Scientist: The target is a transcriptional regulator from Mycolicibacterium, perhaps only one domain of it, and the binder is a nanobody.
Target sequence: MIRFEIRPLISLPWASRLGKMSEYPDLEHRMRRLMGDDWWNQEANRIAFETNPQYRDIVVTELRKAPWAPGIFKGVDRATNLARQSPLIGKHLGDTAEAQWHDWKKTLGDLRYPEKEWLRWLPRVISGDFDDGRHRITYLRAHRDPDHPVLVQVHH
Starting binder sequence: QVQLVESGGGLVQAGGSLRLSCGASGTISNFFALGWYRQASGKQRELVASIFDTGSTYYADSVKGRFTISRDNAKNTVYLQMNSLKPEDTAVYYCKAARLGLGGIPKYWGQGTQVTVSS

Predicted complex (target, then binder):
């Protein structure tokens, strides 16, 4: 079952395993070097993000290069605002049925790329972890207050 | 537009208690997030506690079990009860409110209130 939720950044799972050889090879190499065995551990990555300036510098430096980075801030906020204005979604985002996933995207309309990237590939939380979106969320955490609202999908 | 005014700061001995209040010039019932940040001299502002529109709360690790956030919608006021205060809690405390708006996420900050904890 899929639910669409507007959540503060701080309430979302903490990402671990930052990097992906096919998309973010330099991020992966730098994070593995910095974190060692802790690279896999969500709590260790949270602590490092909060306390180690080098960790934050790697996140900003490497993820700034991503194609989605220039538009992410406007795209995140616009996605949140459009979701709240939707007659299908607005007041009951947590009750959105998964059967309407395709029509949900159409209901939010035609956003411009790269602002569209957030709605097209909405970050996905499964079983207390990110199935998709861990890099985008971590980049946001480096630039926004912990209570900043973001639109995500939660799979139960 | 909302104005936030903090009160209740002051000088207190370690182990003591203070209650901060944040009065709002408009309704707080429709805000996405209401919370308290603090800034110690020479450090960056950090989130201390928040209460969200869902009713859930967040506390920084350094204050869990000692601080409690609450709100009174009838009085348009947010509170921070601070118990077992430590010298490390010395900072300017700011009230923050965040709203969901049409063109962005409007944020409102108070002017801050000083809390000083002596040993």
């Amino acid at each position: 079952m899929i639910r669409f939720e507007i959540r503060p950044l701080i309430s979302l799972p903490w990402a671990s395993r930052l990097g992906k050889m096919s998309e973010y090879p330099d991020l992966e190499h730098r994070m593995r070097r910095l974190m060692g065995d802790d690279w896999w551990n969500q709590e260790a990555n949270r602590i490092a993000f909060e306390t180690n300036p080098q960790y934050r510098d790697i996140v900003v430096t490497e993820l700034r290069k991503a194609p989605w980075a220039p538009g992410i801030f406007k795209g995140v906020d616009r996605a949140t605002n459009l979701a709240r204005q939707s007659p299908l979604i607005g007041k009951h985002l947590g009750d959105t049925a998964e059967a309407q996933w395709h029509d949900w995207k159409k209901t939010l309309g035609d956003l411009r790329y790269p602002e569209k990237e957030w709605l097209r590939w909405l970050p996905r939380v499964i079983s207390g972890d990110f199935d998709d979106g861990r890099h985008r969320i971590t980049y946001l955490r480096a630039h926004r207050d912990p209570d900043h609202p973001v639109l995500v999908q939660v799979h139960h | 537009q909302v104005q936030l005014v903090e009160s209740g700061g002051g000088l207190v001995q370690a182990g003591g208690s203070l209650r901060l209040s944040c009065g709002a010039s408009g309704t707080i019932s429709n805000f996405f997030a209401l919370g308290w940040y603090r800034q110690a001299s020479g450090k960056q502002r950090e989130l201390v506690a928040s209460i969200f529109d869902t009713g859930s709360t967040y506390y920084a690790d350094s204050v869990k079990g000692r601080f409690t956030i609450s709100r009174d919608n009838a009085k348009n006021t947010v509170y921070l009860q601070m118990n077992s205060l430590k010298p490390e809690d010395t900072a300017v405390y700011y009230c923050k409110a965040a709203r969901l708006g049409l063109g962005g996420i409007p944020k409102y900050w108070g002017q801050g209130t000083q809390v000083t904890v002596s040993s």
Every structure and every outcome discussed here is a model's prediction, and none has been measured in an experiment.

Scientist: Would you be able to tell me whether F31L damages the interface between this binder and the target?

Colleague: No, it likely benefits binding, by a plain margin, so F31L is carried forward. Numbering simply runs along each chain as shown. Position 31 is in CDR1, and neither the old phenylalanine nor the new leucine has a lasting contact with the target. The one recorded change is elsewhere: the binder's L100, in CDR3, no longer touches the target's P149. A lost contact can't account for a gain, so the contacts leave this result unexplained.

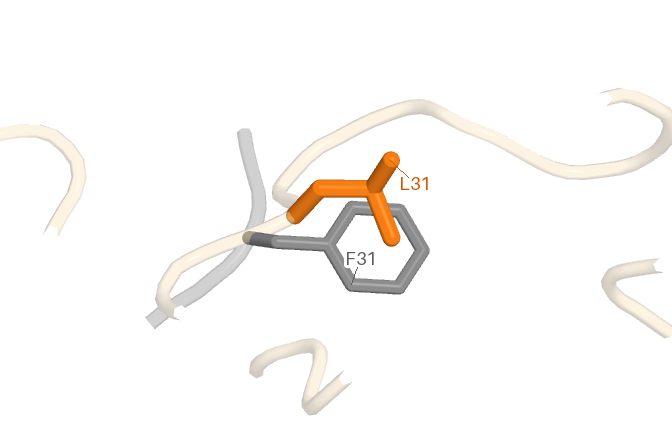
F31L in close-up, with the old side chain in gray and the new one in orange; target residues would be blue, but none is close enough to be drawn. Only one of the repeated predictions is pictured each time, with dashes for its possible hydrogen bonds; the text counts only contacts that most of the models share.

Scientist: With F31L in place, I'm curious whether Y58V leaves the target bound more firmly than the running best does.

Colleague: Yes, more firmly, as predicted, and again plainly so; Y58V joins the running best. Position 58 is in CDR2. The tyrosine lies against the target's I10 and S11, while the valine keeps only I10. Elsewhere, the binder's I105 loses its contact with the target's T80, and the binder's K107 no longer sits near the target's R144, which carries the same positive charge. My inference is that a compact, oily side chain is enough beside I10, and that easing the charge clash may help too.

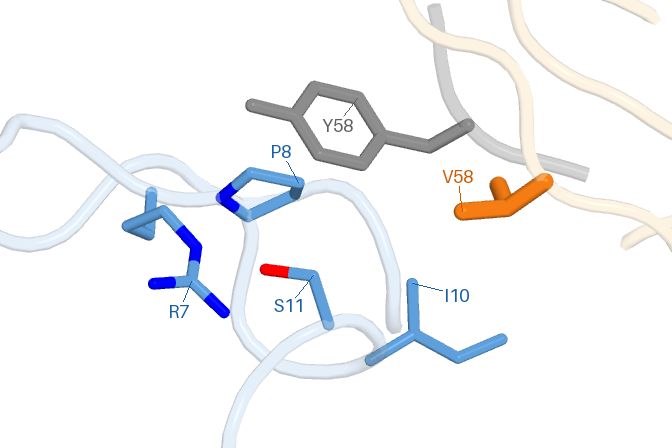
Y58V in close-up, with the target's R7, P8, I10 and S11.

Scientist: Next come two CDR3 edits made together, R99F + I105T. Does this pair tend to improve or spoil predicted binding to the target?

Colleague: It tends to spoil it, plainly, and the running best stays as it was. Position 99 has no steady contact with the target before or after. At 105, isoleucine touches the target's D77, H148 and P149, and threonine loses D77. Further off, the binder's S50 gives up a hydrogen bond to the target's D147, and the binder's D53 gives up a salt bridge with the target's R84. L100 gains I6 and P149 on the target but loses T80. The lost polar links may outweigh those gains, though this variant can't say which edit is responsible.

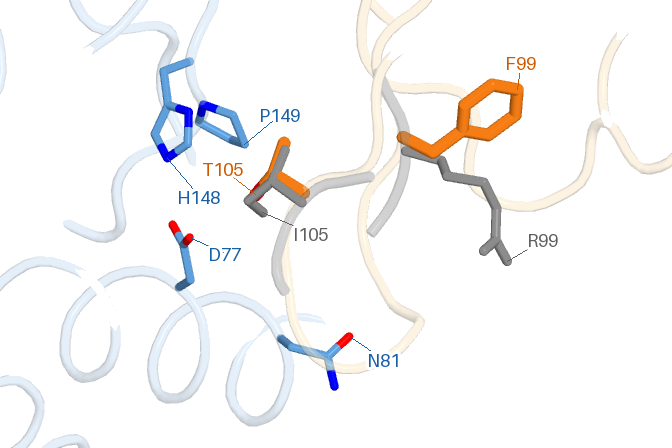
R99F and I105T in close-up, with the target's D77, N81, H148 and P149.

Scientist: Then take one of them alone. What is the predicted outcome of I105T on complex formation with the target?

Colleague: Complex formation is predicted to be strongly disfavoured, and the edit is dropped. On its own, threonine keeps all three of isoleucine's neighbours, D77, H148 and P149 on the target, and adds a hydrogen bond to D77. L100 also regains P149, while the binder's N30, in CDR1, loses its hydrogen bond to the target's R84. The likely reading is that a new hydrogen bond doesn't repay swapping an oily side chain for a more polar one here.

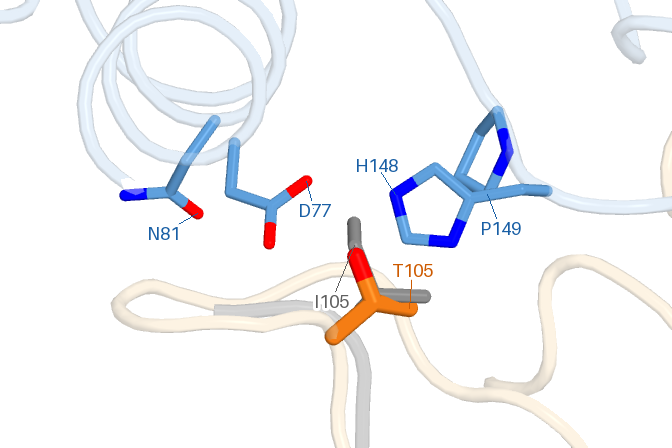
I105T in close-up, with the target's D77, N81, H148 and P149.

Scientist: If oiliness matters there, would you be able to tell me whether I105L damages the interface?

Colleague: Yes, binding likely suffers, and by a large margin, so isoleucine stays. Leucine is just as oily and about the same size, and it touches the same D77, H148 and P149 on the target. The only recorded loss is L100's contact with the target's T80. That seems too little for so large a drop, so the contacts don't really explain it. What it does show is that oiliness alone doesn't satisfy the model at 105.

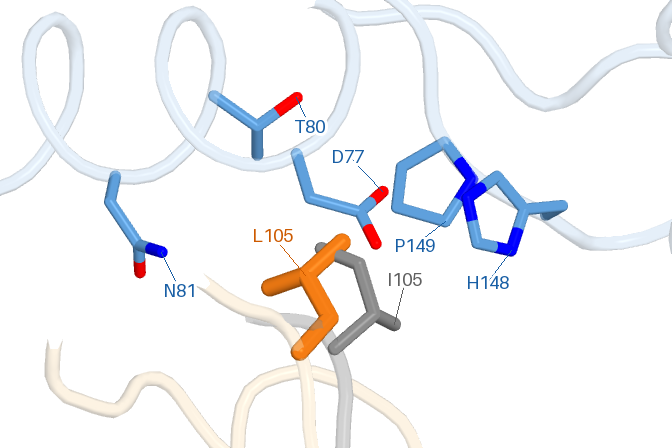
I105L in close-up, with the target's D77, T80, N81, H148 and P149.

Scientist: Let's move to L100 itself. Does L100N leave the target bound more firmly than the running best does?

Colleague: No, less firmly, according to the prediction, and the edit isn't kept. In CDR3, L100 rests against T80, N81 and R84 on the target; asparagine holds on to N81 alone. The binder's F32 moves in on T80 and R84, and its L47 reaches the target's I10, but the binder's D61 loses a salt bridge with the target's R46. I'd infer that a polar side chain is a poor exchange for an oily one at this spot.

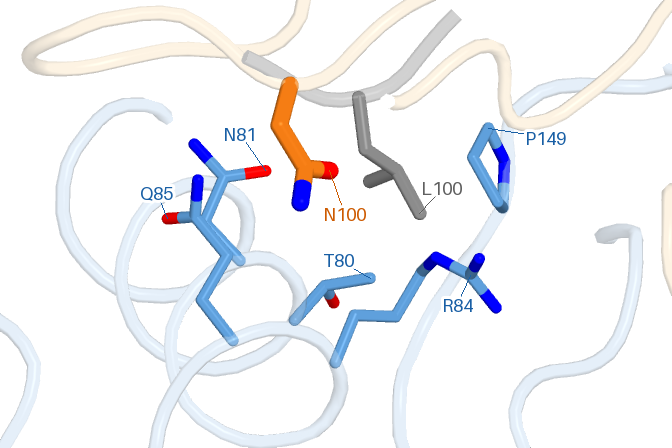
L100N in close-up, with the target's T80, N81, R84, Q85 and P149.

Scientist: In CDR2, does the F52V substitution tend to improve or spoil binding?

Colleague: It seems to do neither in the prediction, and the running best is unchanged. F52 lies against the target's P8 and D147. Valine keeps P8 and gives up D147, but the binder's S50 now packs against D147 instead. L100 trades the target's T80 for P149. A smaller side chain that is still oily probably serves well enough against a proline.

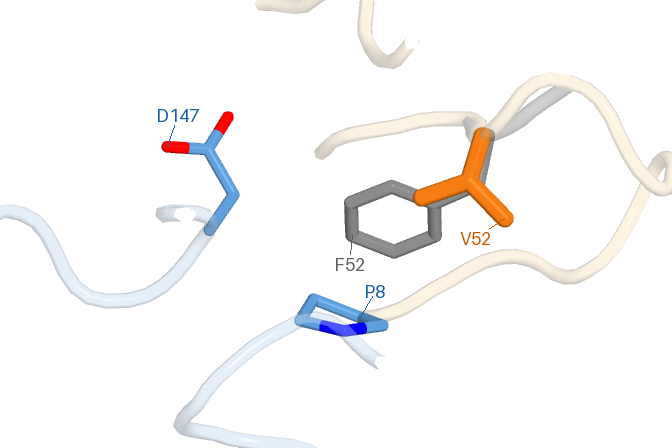
F52V in close-up, with the target's P8 and D147.

Scientist: What is the predicted outcome of N30Q + K107R, one edit in CDR1 and one in CDR3?

Colleague: Complex formation is predicted to be disfavoured, plainly, so neither edit is carried forward. N30 has a hydrogen bond to the target's R84; glutamine makes one to the target's Q85 instead. K107 only grazes the target's D145, whereas arginine ends up near R144, positive against positive. I105 gains the target's T80 just as L100 loses it, and the D61 salt bridge with the target's R46 goes. The like charges may contribute, but the two edits aren't separated.

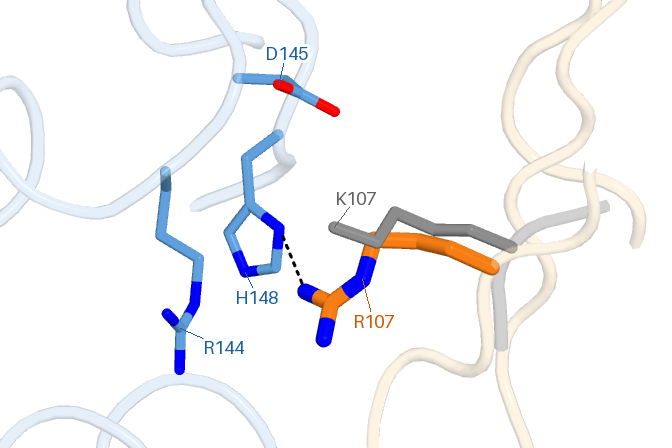
The K107R part of the variant in close-up, with the target's R144, D145 and H148.

Scientist: Another pair, S50F in CDR2 + L102W in CDR3. Does it damage the interface?

Colleague: Yes, binding likely suffers, to a plain degree, and the running best stands. S50 makes a hydrogen bond to the target's D147; phenylalanine only packs against it. At 102, both leucine and tryptophan do no more than brush the target's N81. There are gains: L47 reaches the target's I10, K96 packs on D147, and K107 makes a hydrogen bond to H148. N30, however, loses its hydrogen bond to the target's R84. A large, oily ring in place of a small polar side chain beside an acid is a plausible cost, though L102W can't be ruled out as a contributor.

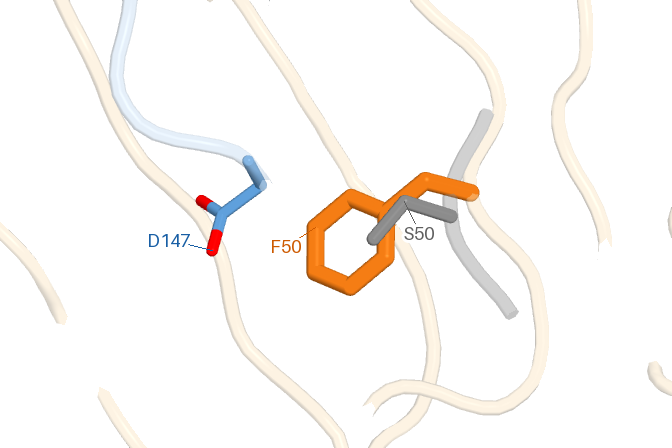
The S50F part of the variant in close-up, with the target's D147.

Scientist: Back in CDR3, does A98L + L100A leave the target bound more firmly than the running best does?

Colleague: Yes, more firmly, by a plain predicted margin, and both edits join the running best. A98 has no steady contact with the target, while leucine there packs on P149. At 100, alanine keeps R84 but gives up T80 and N81. F32 now covers T80 and R84, and L47 reaches the target's I10, although the D61 salt bridge with R46 is lost. One reading is that the oily contact is handed from 100 to 98 and F32. The edits were only tried together, so neither can claim the gain.

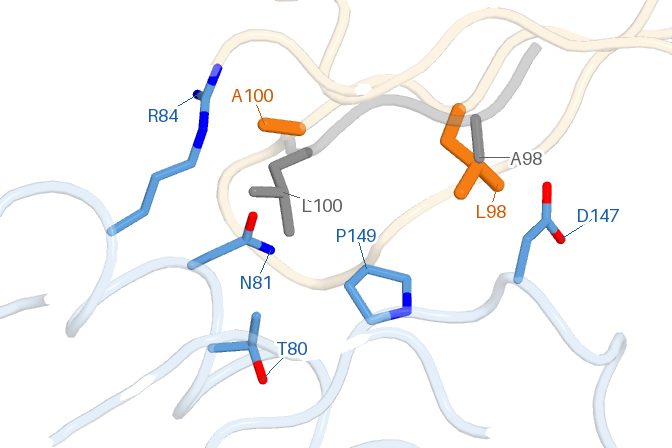
A98L and L100A in close-up, with the target's T80, N81, R84, D147 and P149.

Scientist: On that new background, does L102V tend to improve or spoil binding?

Colleague: It seems to do neither, as modelled, and the running best keeps its leucine. L102 sits at the edge of the CDR3 contact, brushing the target's R78 and N81; valine brushes only N81. With so little contact to begin with, trimming the side chain probably has little to cost.

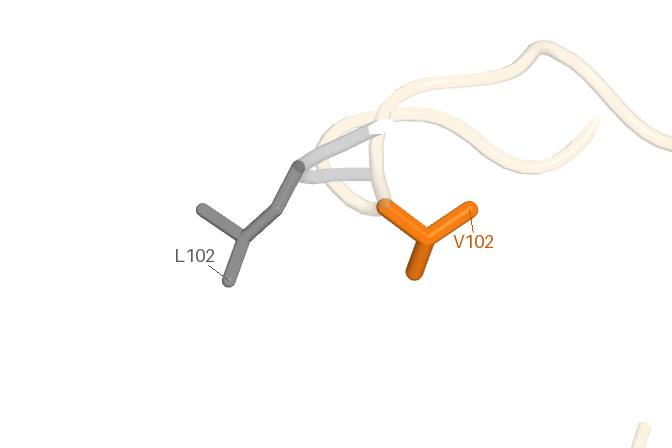
L102V in close-up, with no target residue close enough to be drawn.

Scientist: And a charge at the same place? Predict the outcome of L102E on complex formation.

Colleague: It is predicted to leave complex formation unaffected, so nothing changes in the running best. Glutamate has only a faint contact with the target's R78 and none with N81. It is the opposite charge to R78, but no salt bridge appears. The binder's Y37, a framework residue, gains the target's P146. The likely reason is the same: this side chain has little part in the interface.

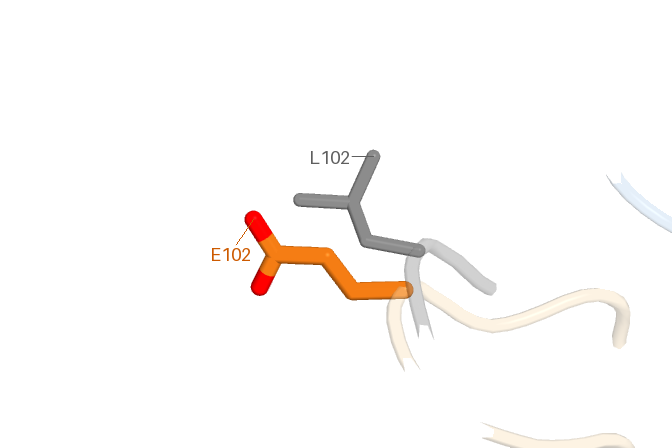
L102E in close-up, with no target residue close enough to be drawn.

Scientist: Position 58 now holds valine. Does V58L damage the interface?

Colleague: No, binding likely holds, with no real change either way, and valine is retained. Valine touches P8 and I10 on the target; leucine keeps both and adds D147. Around it, Y37 gains P146, S50 stops packing on D147, and F52 loses P149. These gains and losses may roughly cancel, and both side chains are oily and modest in size.

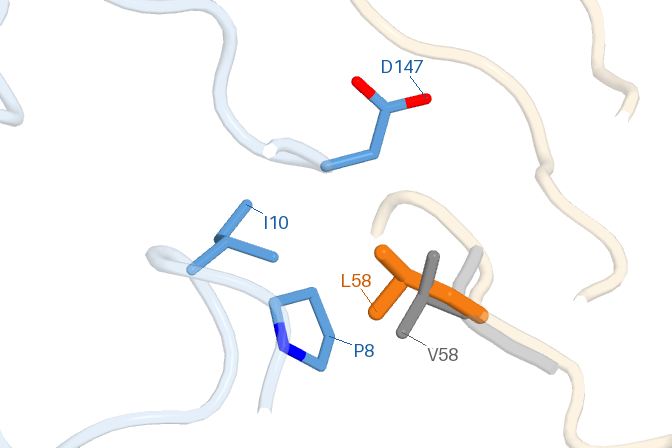
V58L in close-up, with the target's P8, I10 and D147.

Scientist: What about reversing a charge in CDR3? Does K96E leave the target bound more firmly than the running best does?

Colleague: No, far less firmly, the prediction says, and lysine stays. K96 forms salt bridges with two acids on the target, D145 and D147. With glutamate, the model no longer settles on a trustworthy arrangement of the complex, so there are no new contacts to compare. The inference is simple: a negative side chain would face two negative ones, turning attraction into repulsion.

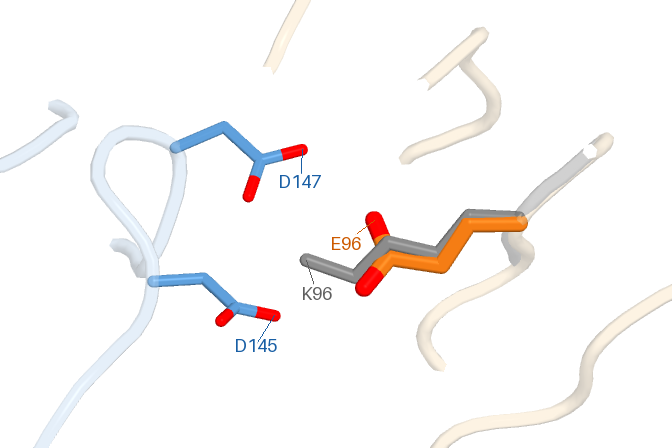
K96E in close-up, laid onto the earlier design's pose, with the target's D145 and D147.

Scientist: Does I105A, another edit at the isoleucine, tend to improve or spoil binding?

Colleague: It tends to spoil it, plainly, in the model, and isoleucine remains. I105 now packs on D77, T80, H148 and P149 of the target. Alanine keeps only D77, where its backbone also makes a hydrogen bond. L102 gains a backbone hydrogen bond to the target's R78, but F32 loses I6, and both L47 and V58 lose I10. Alanine is probably too small to fill the space isoleucine occupies.

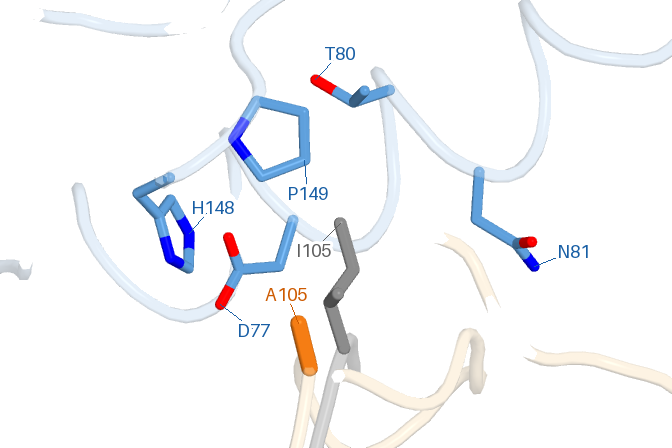
I105A in close-up, with the target's D77, T80, N81, H148 and P149.

Scientist: Predict the outcome of F32G, in CDR1, on complex formation with the target.

Colleague: Complex formation is predicted to be disfavoured, plainly, and the edit is set aside. F32 spans I6, T80, R84 and P149 on the target, and glycine leaves just a trace of contact with R84. N30 loses its hydrogen bond to R84 and V58 loses I10, while Y37 gains P146. Glycine has no side chain to replace the broad aromatic ring, which likely explains the drop.

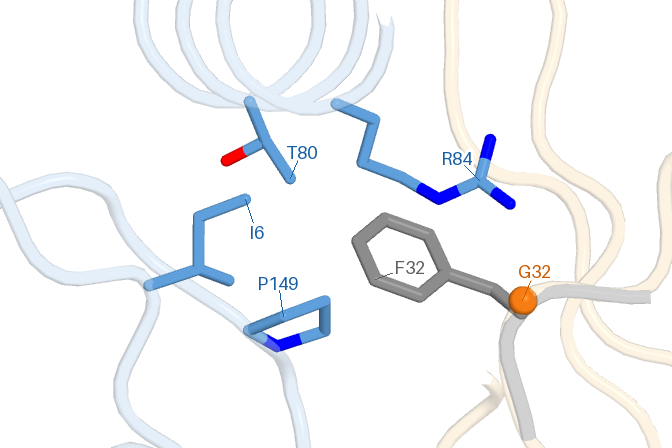
F32G in close-up, with the target's I6, T80, R84 and P149.

Scientist: S50 is polar, so would a longer polar residue do? Does S50Q damage the interface?

Colleague: Yes, binding likely suffers, and heavily, so serine stays. Glutamine still packs on the target's D147 and still makes a hydrogen bond to it, and K96 also packs there. The losses are among the neighbours: Y37 leaves D145, L47 leaves P146, and F52 leaves D147. A longer side chain may be crowding them.

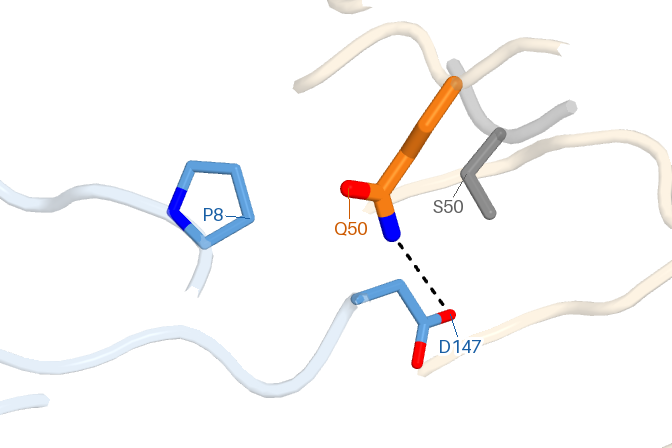
S50Q in close-up, with the target's P8 and D147.

Scientist: Which design is the overall best, then?

Colleague: The one reached with A98L + L100A, which also carries F31L and Y58V. Its binding is predicted to be far better than that of the starting design.
Final binder sequence: QVQLVESGGGLVQAGGSLRLSCGASGTISNLFALGWYRQASGKQRELVASIFDTGSTVYADSVKGRFTISRDNAKNTVYLQMNSLKPEDTAVYYCKALRAGLGGIPKYWGQGTQVTVSS

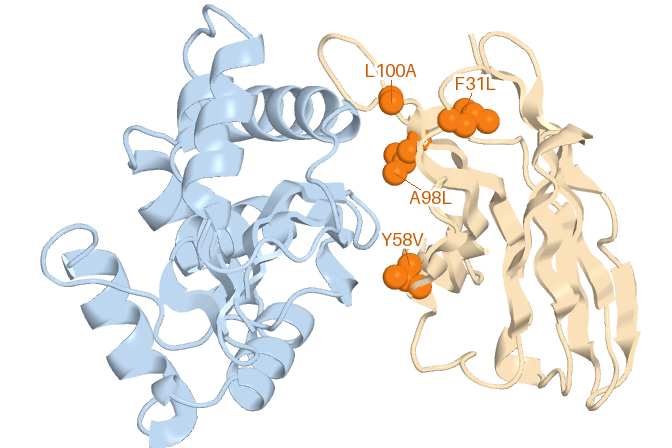
The whole final complex, with the target in pale blue, the binder in pale orange, and the side chains that differ from the start as orange spheres.

Scientist: So what does this target want from a binder?

Colleague: The predictions favor a positive side chain at 96, facing the target's D145 and D147; reversing that charge is among the worst choices. Beside the same D147, position 50 wants something small and polar. Glutamine there is heavily penalized even with its hydrogen bond kept, and phenylalanine did poorly too, though only alongside L102W.

The oily part of the site needs an aromatic ring at 32, over I6, T80, R84 and P149, and isoleucine at 105, against D77, T80, H148 and P149. Threonine, leucine and alanine all lose out at 105, so it is best left alone. At 58, a modest oily residue suits I10: valine beats tyrosine, and leucine matches valine. At 52, facing P8, phenylalanine and valine come out level.

Avoid asparagine at 100. Alanine works there when leucine is at 98, but their separate effects are unknown. Leucine is favored over phenylalanine at 31, without a contact to explain it. Position 102 is forgiving, since valine and glutamate both leave the prediction unchanged, so it is a place to adjust other properties.

Some contacts were never tested by an edit: the backbone hydrogen bonds from G101 and G104 to the target's N81, and the framework contacts of Y37 and L47 around D145, P146 and D147. Keeping them is the cautious choice. N30 and K107 were changed only together, with a poorer result, so keeping both is sensible too, without knowing which matters more.